User: Which surface does this 84-residue minibinder cover on its target, a bacterial DUF5666 domain-containing protein?

Target: MRILINCLTLLGLITHVMNADAHHSFAAEFSYELFGTKEGEVVEVHYVNPHTRVFIAVTNENGEKEIWDAQTHAVTTLLRAGWRRDTLKVGERITLQGNLGLENSRKLWIRTMTLENGTVITPDS

Starting binder: QDELPESDEELDEEDLEEFKQLMLDLVNAAIAEERGAPAEEVDAAAERLRAYHRRMRREHPGIPDENFTDAQLAVAFARQVARQ

Structure prediction before any mutation:
Amino acid sequence: MRILINCLTLLGLITHVMNADAHHSFAAEFSYELFGTKEGEVVEVHYVNPHTRVFIAVTNENGEKEIWDAQTHAVTTLLRAGWRRDTLKVGERITLQGNLGLENSRKLWIRTMTLENGTVITPDS
Amino acid sequence: QDELPESDEELDEEDLEEFKQLMLDLVNAAIAEERGAPAEEVDAAAERLRAYHRRMRREHPGIPDENFTDAQLAVAFARQVARQ
């Protein structure tokens, strides 16, 4: 694997990704392997392009509060999935399932969002 | 205007980390208040959040105002979280 990363072809691909939009690339921020569930209260929602973000207050295993940064798609994709600007409210307790951020970054890519009333939203479809 | 009703701007990671820390500070101030600390620590944390939101609105005019939680509402939710 490391040899492939060091090949001239792979170097070209890495440079292209970093030039295009490396900060928001899925693989640069999230694990394909780590999947998790986080439950907490919504403290802010950035309903924007190119990625909507939901911030929740989570209590960790030690009883300490953490703020998690949950990312999802652009607004038009969310609208097609039934997620409008008013679907999610600050103060609402929700459950998120998805790919965890790299290196304990307290980030999550939303695969499933369960609202307090039990409604399930799957932004991917 | 119609082609880009949503913002193409995202907060960078440094601004997002600042927000997360400000919210954590507000929640922790509310926890301390629940345990008998003076309410002005909550007020100070809320004012720092207000200042942050004003700066973000100024620097990112494409982000809709309703994306930024009102500080008074944020205090109410921090206190709700503190009681859990």
């Amino acid at each position: 694997m490391r040899i492939l990363i060091n090949c001239l072809t792979l170097l070209g691909l890495i440079t292209h990704v970093m030039n295009a939009d490396a900060h928001h690339s899925f693989a640069a921020e999230f694990s394909y392997e780590l999947f998790g569930t986080k439950e907490g209260e919504v403290v802010e929602v950035h309903y924007v392009n190119p990625h909507t973000r939901v911030f929740i207050a989570v209590t960790n295993e030690n009883g300490e509060k953490e703020i998690w940064d949950a990312q999802t798609h652009a607004v038009t994709t969310l609208l097609r999935a039934g997620w409008r600007r008013d679907t999610l409210k600050v103060g609402e307790r929700i459950t998120l399932q998805g790919n965890l951020g790299l290196e304990n970054s307290r980030k999550l890519w939303i695969r499933t969002m369960t609202l307090e009333n039990g409604t399930v939203i799957t932004p991917d479809s | 205007q119609d082609e880009l009703p949503e913002s193409d701007e995202e907060l960078d990671e440094e601004d997002l980390e600042e927000f997360k820390q400000l919210m954590l500070d507000l929640v922790n101030a509310a926890i301390a208040e629940e345990r008998g600390a003076p309410a002005e620590e909550v007020d100070a944390a809320a004012e720092r959040l207000r200042a942050y939101h004003r700066r973000m609105r100024r620097e990112h005019p494409g982000i809709p105002d309703e994306n930024f939680t009102d500080a008074q509402l944020a205090v109410a939710f921090a206190r709700q979280v503190a009681r859990q």

Expert: It covers strands bearing the target's V43, E44, F55, K65 and I67, and adjoining loops bearing R85 and V90. The structures and binding effects described here, however plausible, are computed rather than measured. Each trial alters the best design so far, called the parent.

User: What does D12S/Q21R do?

Expert: Neither binder residue, D12 in a loop or Q21 in helix 1, touches the target steadily. The pair is superior by the score and is carried forward. S12 and R21 make no steady contact either, so contacts do not explain the gain, and neither change can be credited alone.

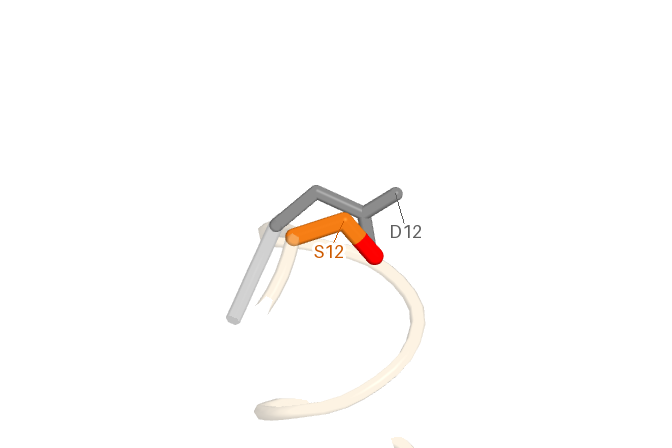
D12S is shown with the old side chain gray and the new one orange; target residues, blue in close-ups, are too distant to appear. The close-ups each come from a single predicted structure, whose polar contacts are dashed; a bond that most other predictions lack is treated as absent in the text.

User: And F19I/Q84D?

Expert: F19, in helix 1, rests against the target's V43, E44 and F55, while terminal Q84 hydrogen-bonds to its E41 and R93. The pair is predicted to diminish binding greatly, and the parent stays. No reliable pose emerges; lost aromatic packing or a new acid near target E41 could be responsible.

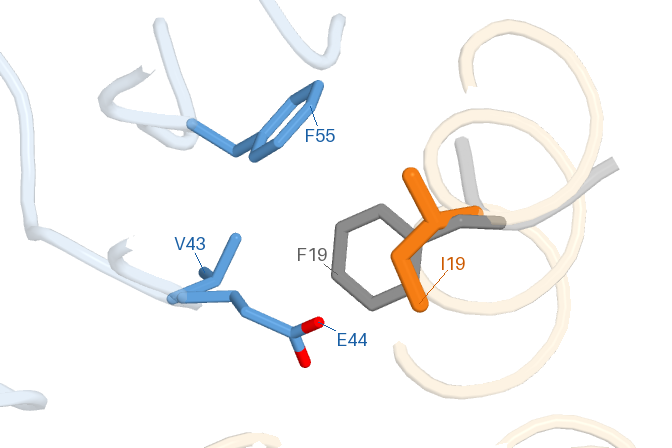
F19I is shown with target V43, E44 and F55.

User: What about L16F/F19H?

Expert: In helix 1, L16 touches target R53, and F19 covers the patch just described. This variant is inferior by the score and is dropped. F16 meets the target's H46, R53 and F55; H19 meets its E44, H46 and F55, hydrogen-bonding to H46. However, binder H53 and T69 each lose a hydrogen bond and E10 loses a salt bridge, which may outweigh the additions.

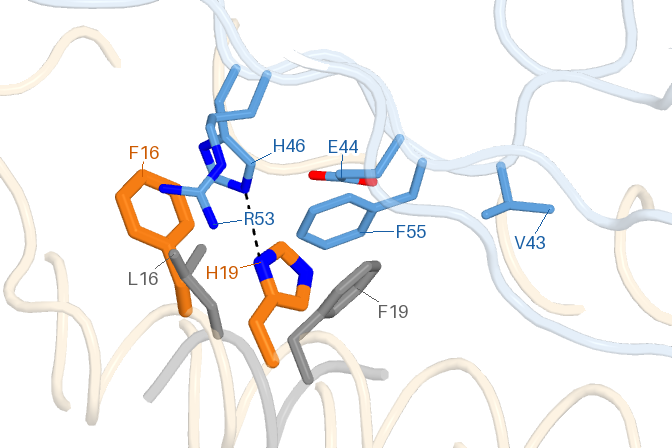
L16F/F19H is shown with target V43, E44, H46, R53 and F55.

User: How does L24V fare?

Expert: L24, in helix 1, lies against target K65 and I67. The change is far inferior by the score, so leucine stays. The binder cannot be placed with confidence. Valine is shorter and less suited to helices, and either property might matter.

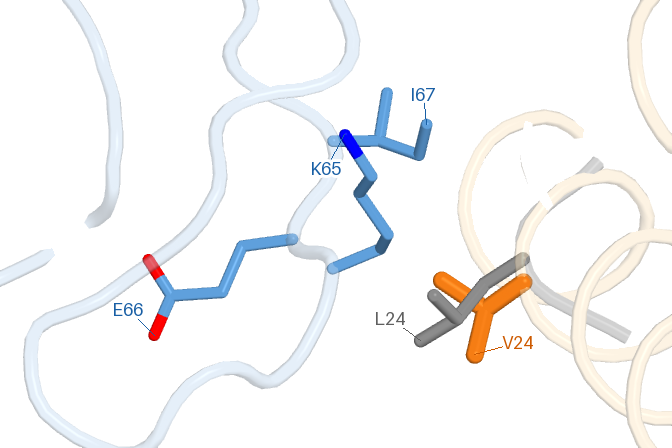
L24V is shown with target K65, E66 and I67.

User: And V27D?

Expert: V27, a turn further along, leans on target K65. A large drop in binding is predicted, and the change is discarded. There is no dependable pose to inspect. Although aspartate could pair with lysine's charged tip, this position probably needs to cover its hydrocarbon stem.

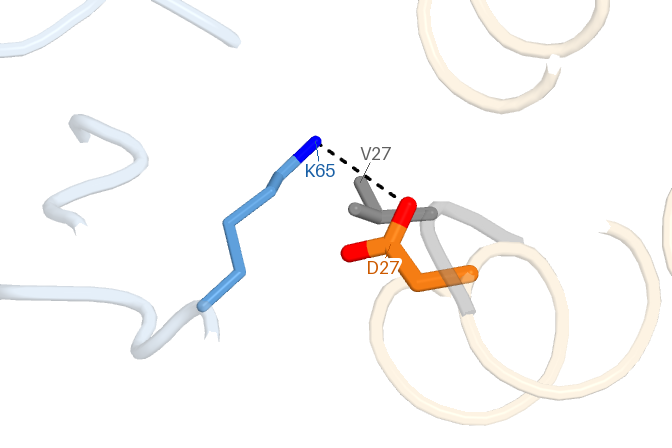
V27D is shown beside target K65.

User: What happens with E9W?

Expert: The binder's loop residue E9 hydrogen-bonds to the backbone of target N49. Replacing it is predicted to diminish binding, so the parent stands. W9 lies against target V48, and binder E66 gains packing against target R85, but these contacts apparently do not repay the lost bond.

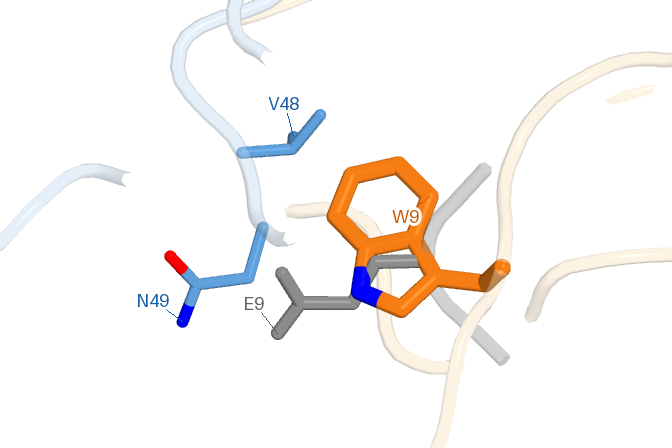
E9W is shown with target V48 and N49.

User: What about E66D in the binder?

Expert: E66 sits in the loop between helices 2 and 3, only grazing target R85. The change is predicted to boost binding greatly and joins the parent. D66 forms a salt bridge with R85, although binder E10 loses its bridge to target R53. Aspartate carries the same charge on a shorter, less flexible side chain, which probably positions it better for the arginine.

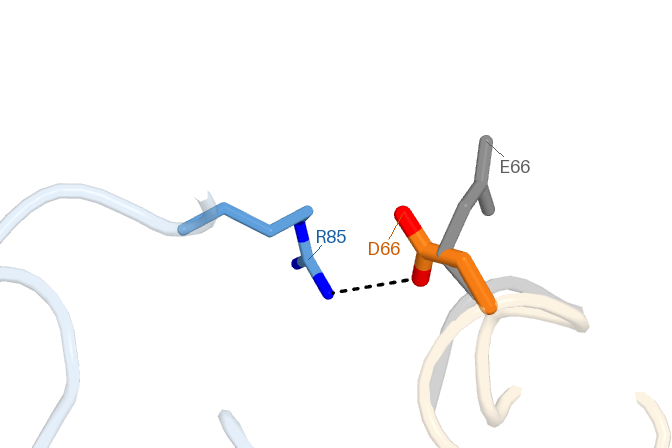
E66D is shown beside target R85.

User: And N67Y, next door?

Expert: N67 touches target H46 and hydrogen-bonds to the target's R85 and Y47 backbone. By the score, tyrosine is far inferior and is not kept. Y67 contacts target H46 and V48, hydrogen-bonding to H46, but both original bonds disappear, as does the one from binder H53 to target E44. Binder F19 and P64 also lose packing, though E10 regains its bridge. The bulky ring seems to unsettle a closely fitted region.

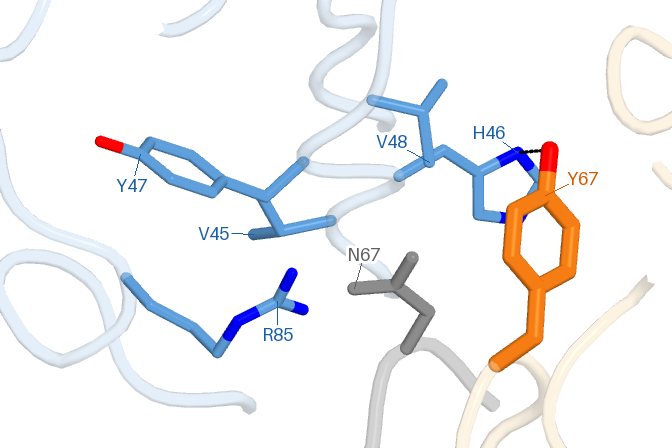
N67Y is shown with target V45, H46, Y47, V48 and R85.

User: What does F19I do alone?

Expert: F19 still covers target V43, E44 and F55. Isoleucine is predicted to diminish binding sharply and is rejected. Again no trustworthy pose results, so this change is damaging even without Q84D. A branched aliphatic side chain probably cannot reproduce the ring's broad contact.

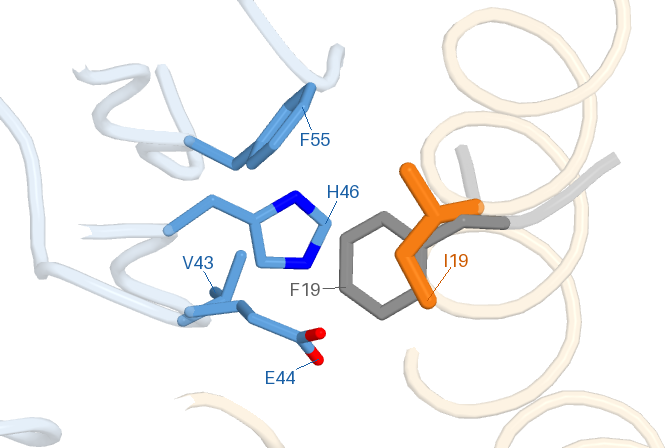
F19I is shown with target V43, E44, H46 and F55.

User: How about H53N?

Expert: The binder's H53 reaches from helix 2 to hydrogen-bond with target E44. This trial is far inferior by the score, leaving the parent in place. The modelled placement is uncertain. Asparagine can also donate hydrogen bonds, but may be too short to make this one.

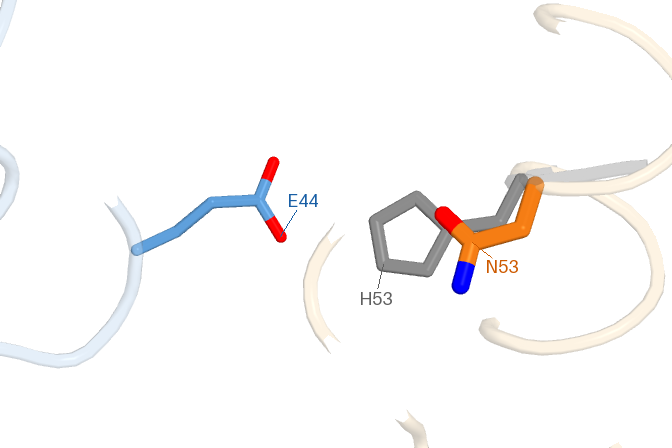
H53N is shown with target E44, the variant laid onto the parent's pose.

User: And I63Y?

Expert: I63, in a binder loop, just brushes target V48. The change is predicted to diminish binding and is left behind. Y63 contacts target H46 and V48 and hydrogen-bonds to H46, while binder P64 and D66 gain packing. These added contacts do not explain the decline.

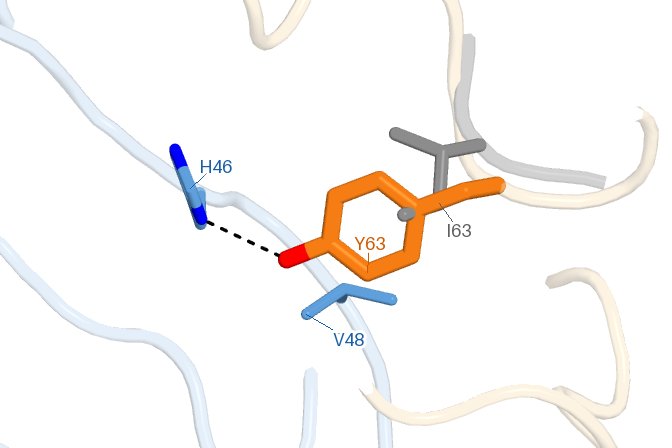
I63Y is shown with target H46 and V48.

User: What comes of F19Y/F77L?

Expert: F19 sits on target V43, E44 and F55, while F77, in helix 3, spans target E41, V42, V43, V90 and G91. Together the changes are far inferior by the score, and neither is retained. No convincing pose is found. Tyrosine's hydroxyl may fit poorly, but this trial cannot separate that from the effect of leucine.

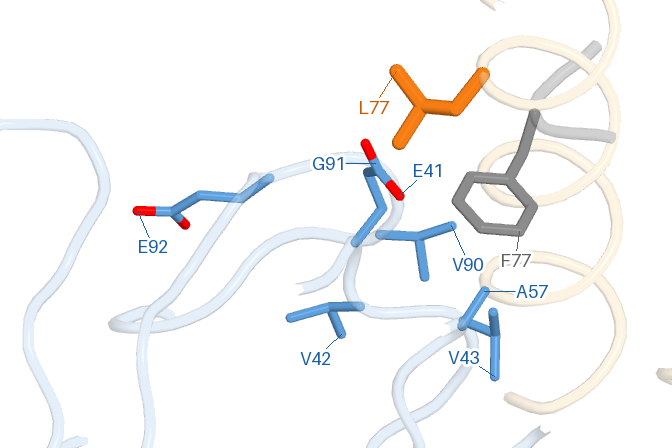
F77L is shown with target E41, V42, V43, A57, V90, G91 and E92, the variant laid onto the parent's pose.

User: And F19N?

Expert: This replaces the same ring over target V43, E44 and F55. Predicted binding falls steeply, so phenylalanine remains. N19 hydrogen-bonds to E44, but the ring's packing is gone. Binder H53 also loses its bond to E44, and binder K20 its salt bridge to target D69. As with the other replacements here, the likely lesson is that the patch prefers phenylalanine's shape and nonpolar face.

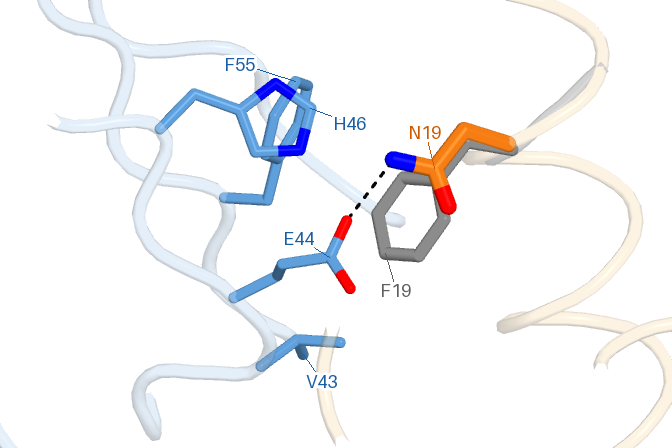
F19N is shown with target V43, E44, H46 and F55.

User: What about D66F/V81E?

Expert: Loop residue D66 pairs with target R85, and V81, in helix 3, touches target K65. The combination is predicted to diminish binding greatly and is set aside. Without a reliable pose, the cause is uncertain: F66 cannot form the salt bridge, and E81 puts an acid near target E41. Either or both could matter.

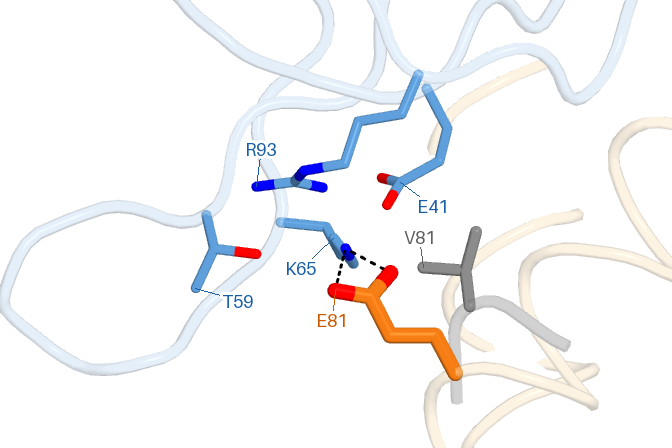
V81E is shown with target E41, T59, K65 and R93.

User: How does Q1F fare?

Expert: Q1, at the binder's tip, has no lasting target contact. The variant is about level by the score, and the parent stays. F1 finds no steady partner either, which may explain the indifference. Binder N67 loses its hydrogen bond to target R85 at little apparent cost.

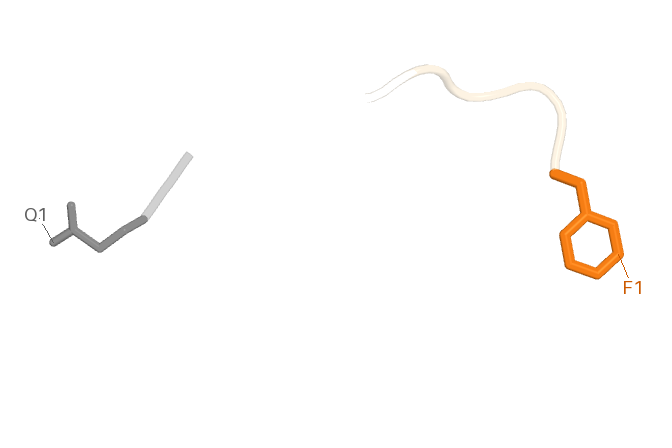
Q1F is shown with the old binder laid onto the new pose and no target residue near enough to draw.

User: And I31Q?

Expert: I31, in helix 1, makes only glancing contact with target K65. Predicted binding is essentially unchanged, so isoleucine is retained. Q31 settles against K65, while binder F77 loses contact with target V90. This position seems peripheral enough to tolerate a polar side chain.

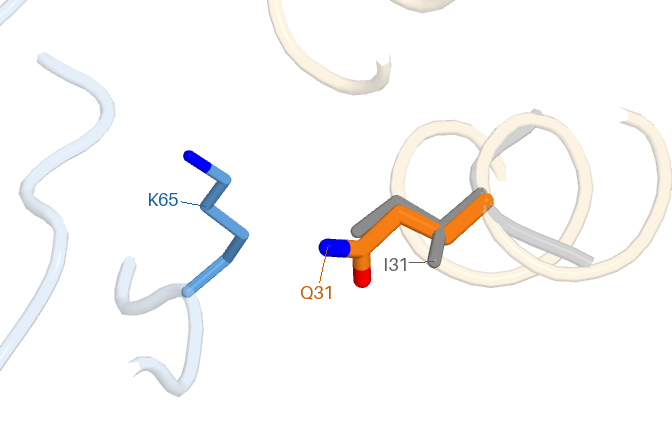
I31Q is shown beside target K65.

User: What does F77V do?

Expert: F77 spreads from helix 3 across target E41, V42, V43, V90 and G91. Valine is superior by the score and is carried forward. V77 touches only G91, but binder Q80 gains a hydrogen bond to that glycine's backbone, and binder I31 and D66 gain packing against target K65 and R85, respectively. Binder N67 and T69 lose side-chain bonds to target R85 and E44. The smaller residue may let the helix settle more favorably.

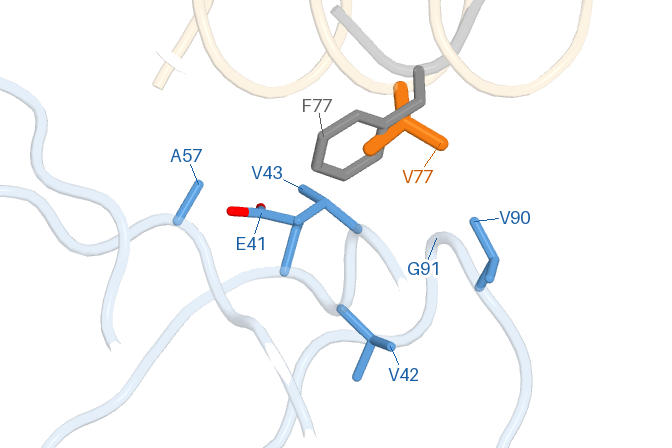
F77V is shown with target E41, V42, V43, A57, V90 and G91.

User: Which design is best overall?

Expert: The one carrying D12S/Q21R/E66D/F77V. It is far superior to the start by the score, and its interface is predicted with confidence.

Its sequence: QDELPESDEELSEEDLEEFKRLMLDLVNAAIAEERGAPAEEVDAAAERLRAYHRRMRREHPGIPDDNFTDAQLAVAVARQVARQ

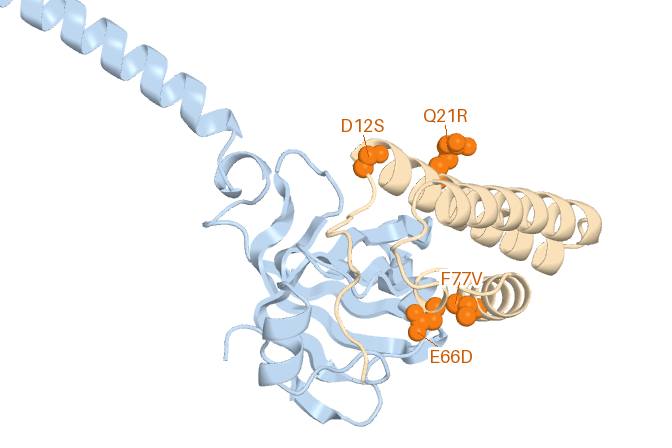
The whole complex is shown with the target pale blue, the binder pale orange and the D12S/Q21R/E66D/F77V side chains as orange spheres.

User: What does this target want from a binder?

Expert: The predictions favor a nonpolar face on binder helix 1: phenylalanine at 19 over target V43, E44 and F55, with L24 and V27 against target K65. Binder L16 and M23 extend that face, and E13 and K20 add salt bridges, though none of these is tested alone.

They also favor precisely placed polar groups: binder H53 for target E44, a short acid at 66 for target R85, and N67 and the untested T69 for the target's backbone. In helix 3, valine is preferred to phenylalanine at 77, beside target G91.

They disfavor replacing binder F19, shortening L24 or H53, putting an acid at 27, and adding large aromatics at 9, 63 or 67. On this surface, side chains that fit the existing network appear to matter more than extra contacts.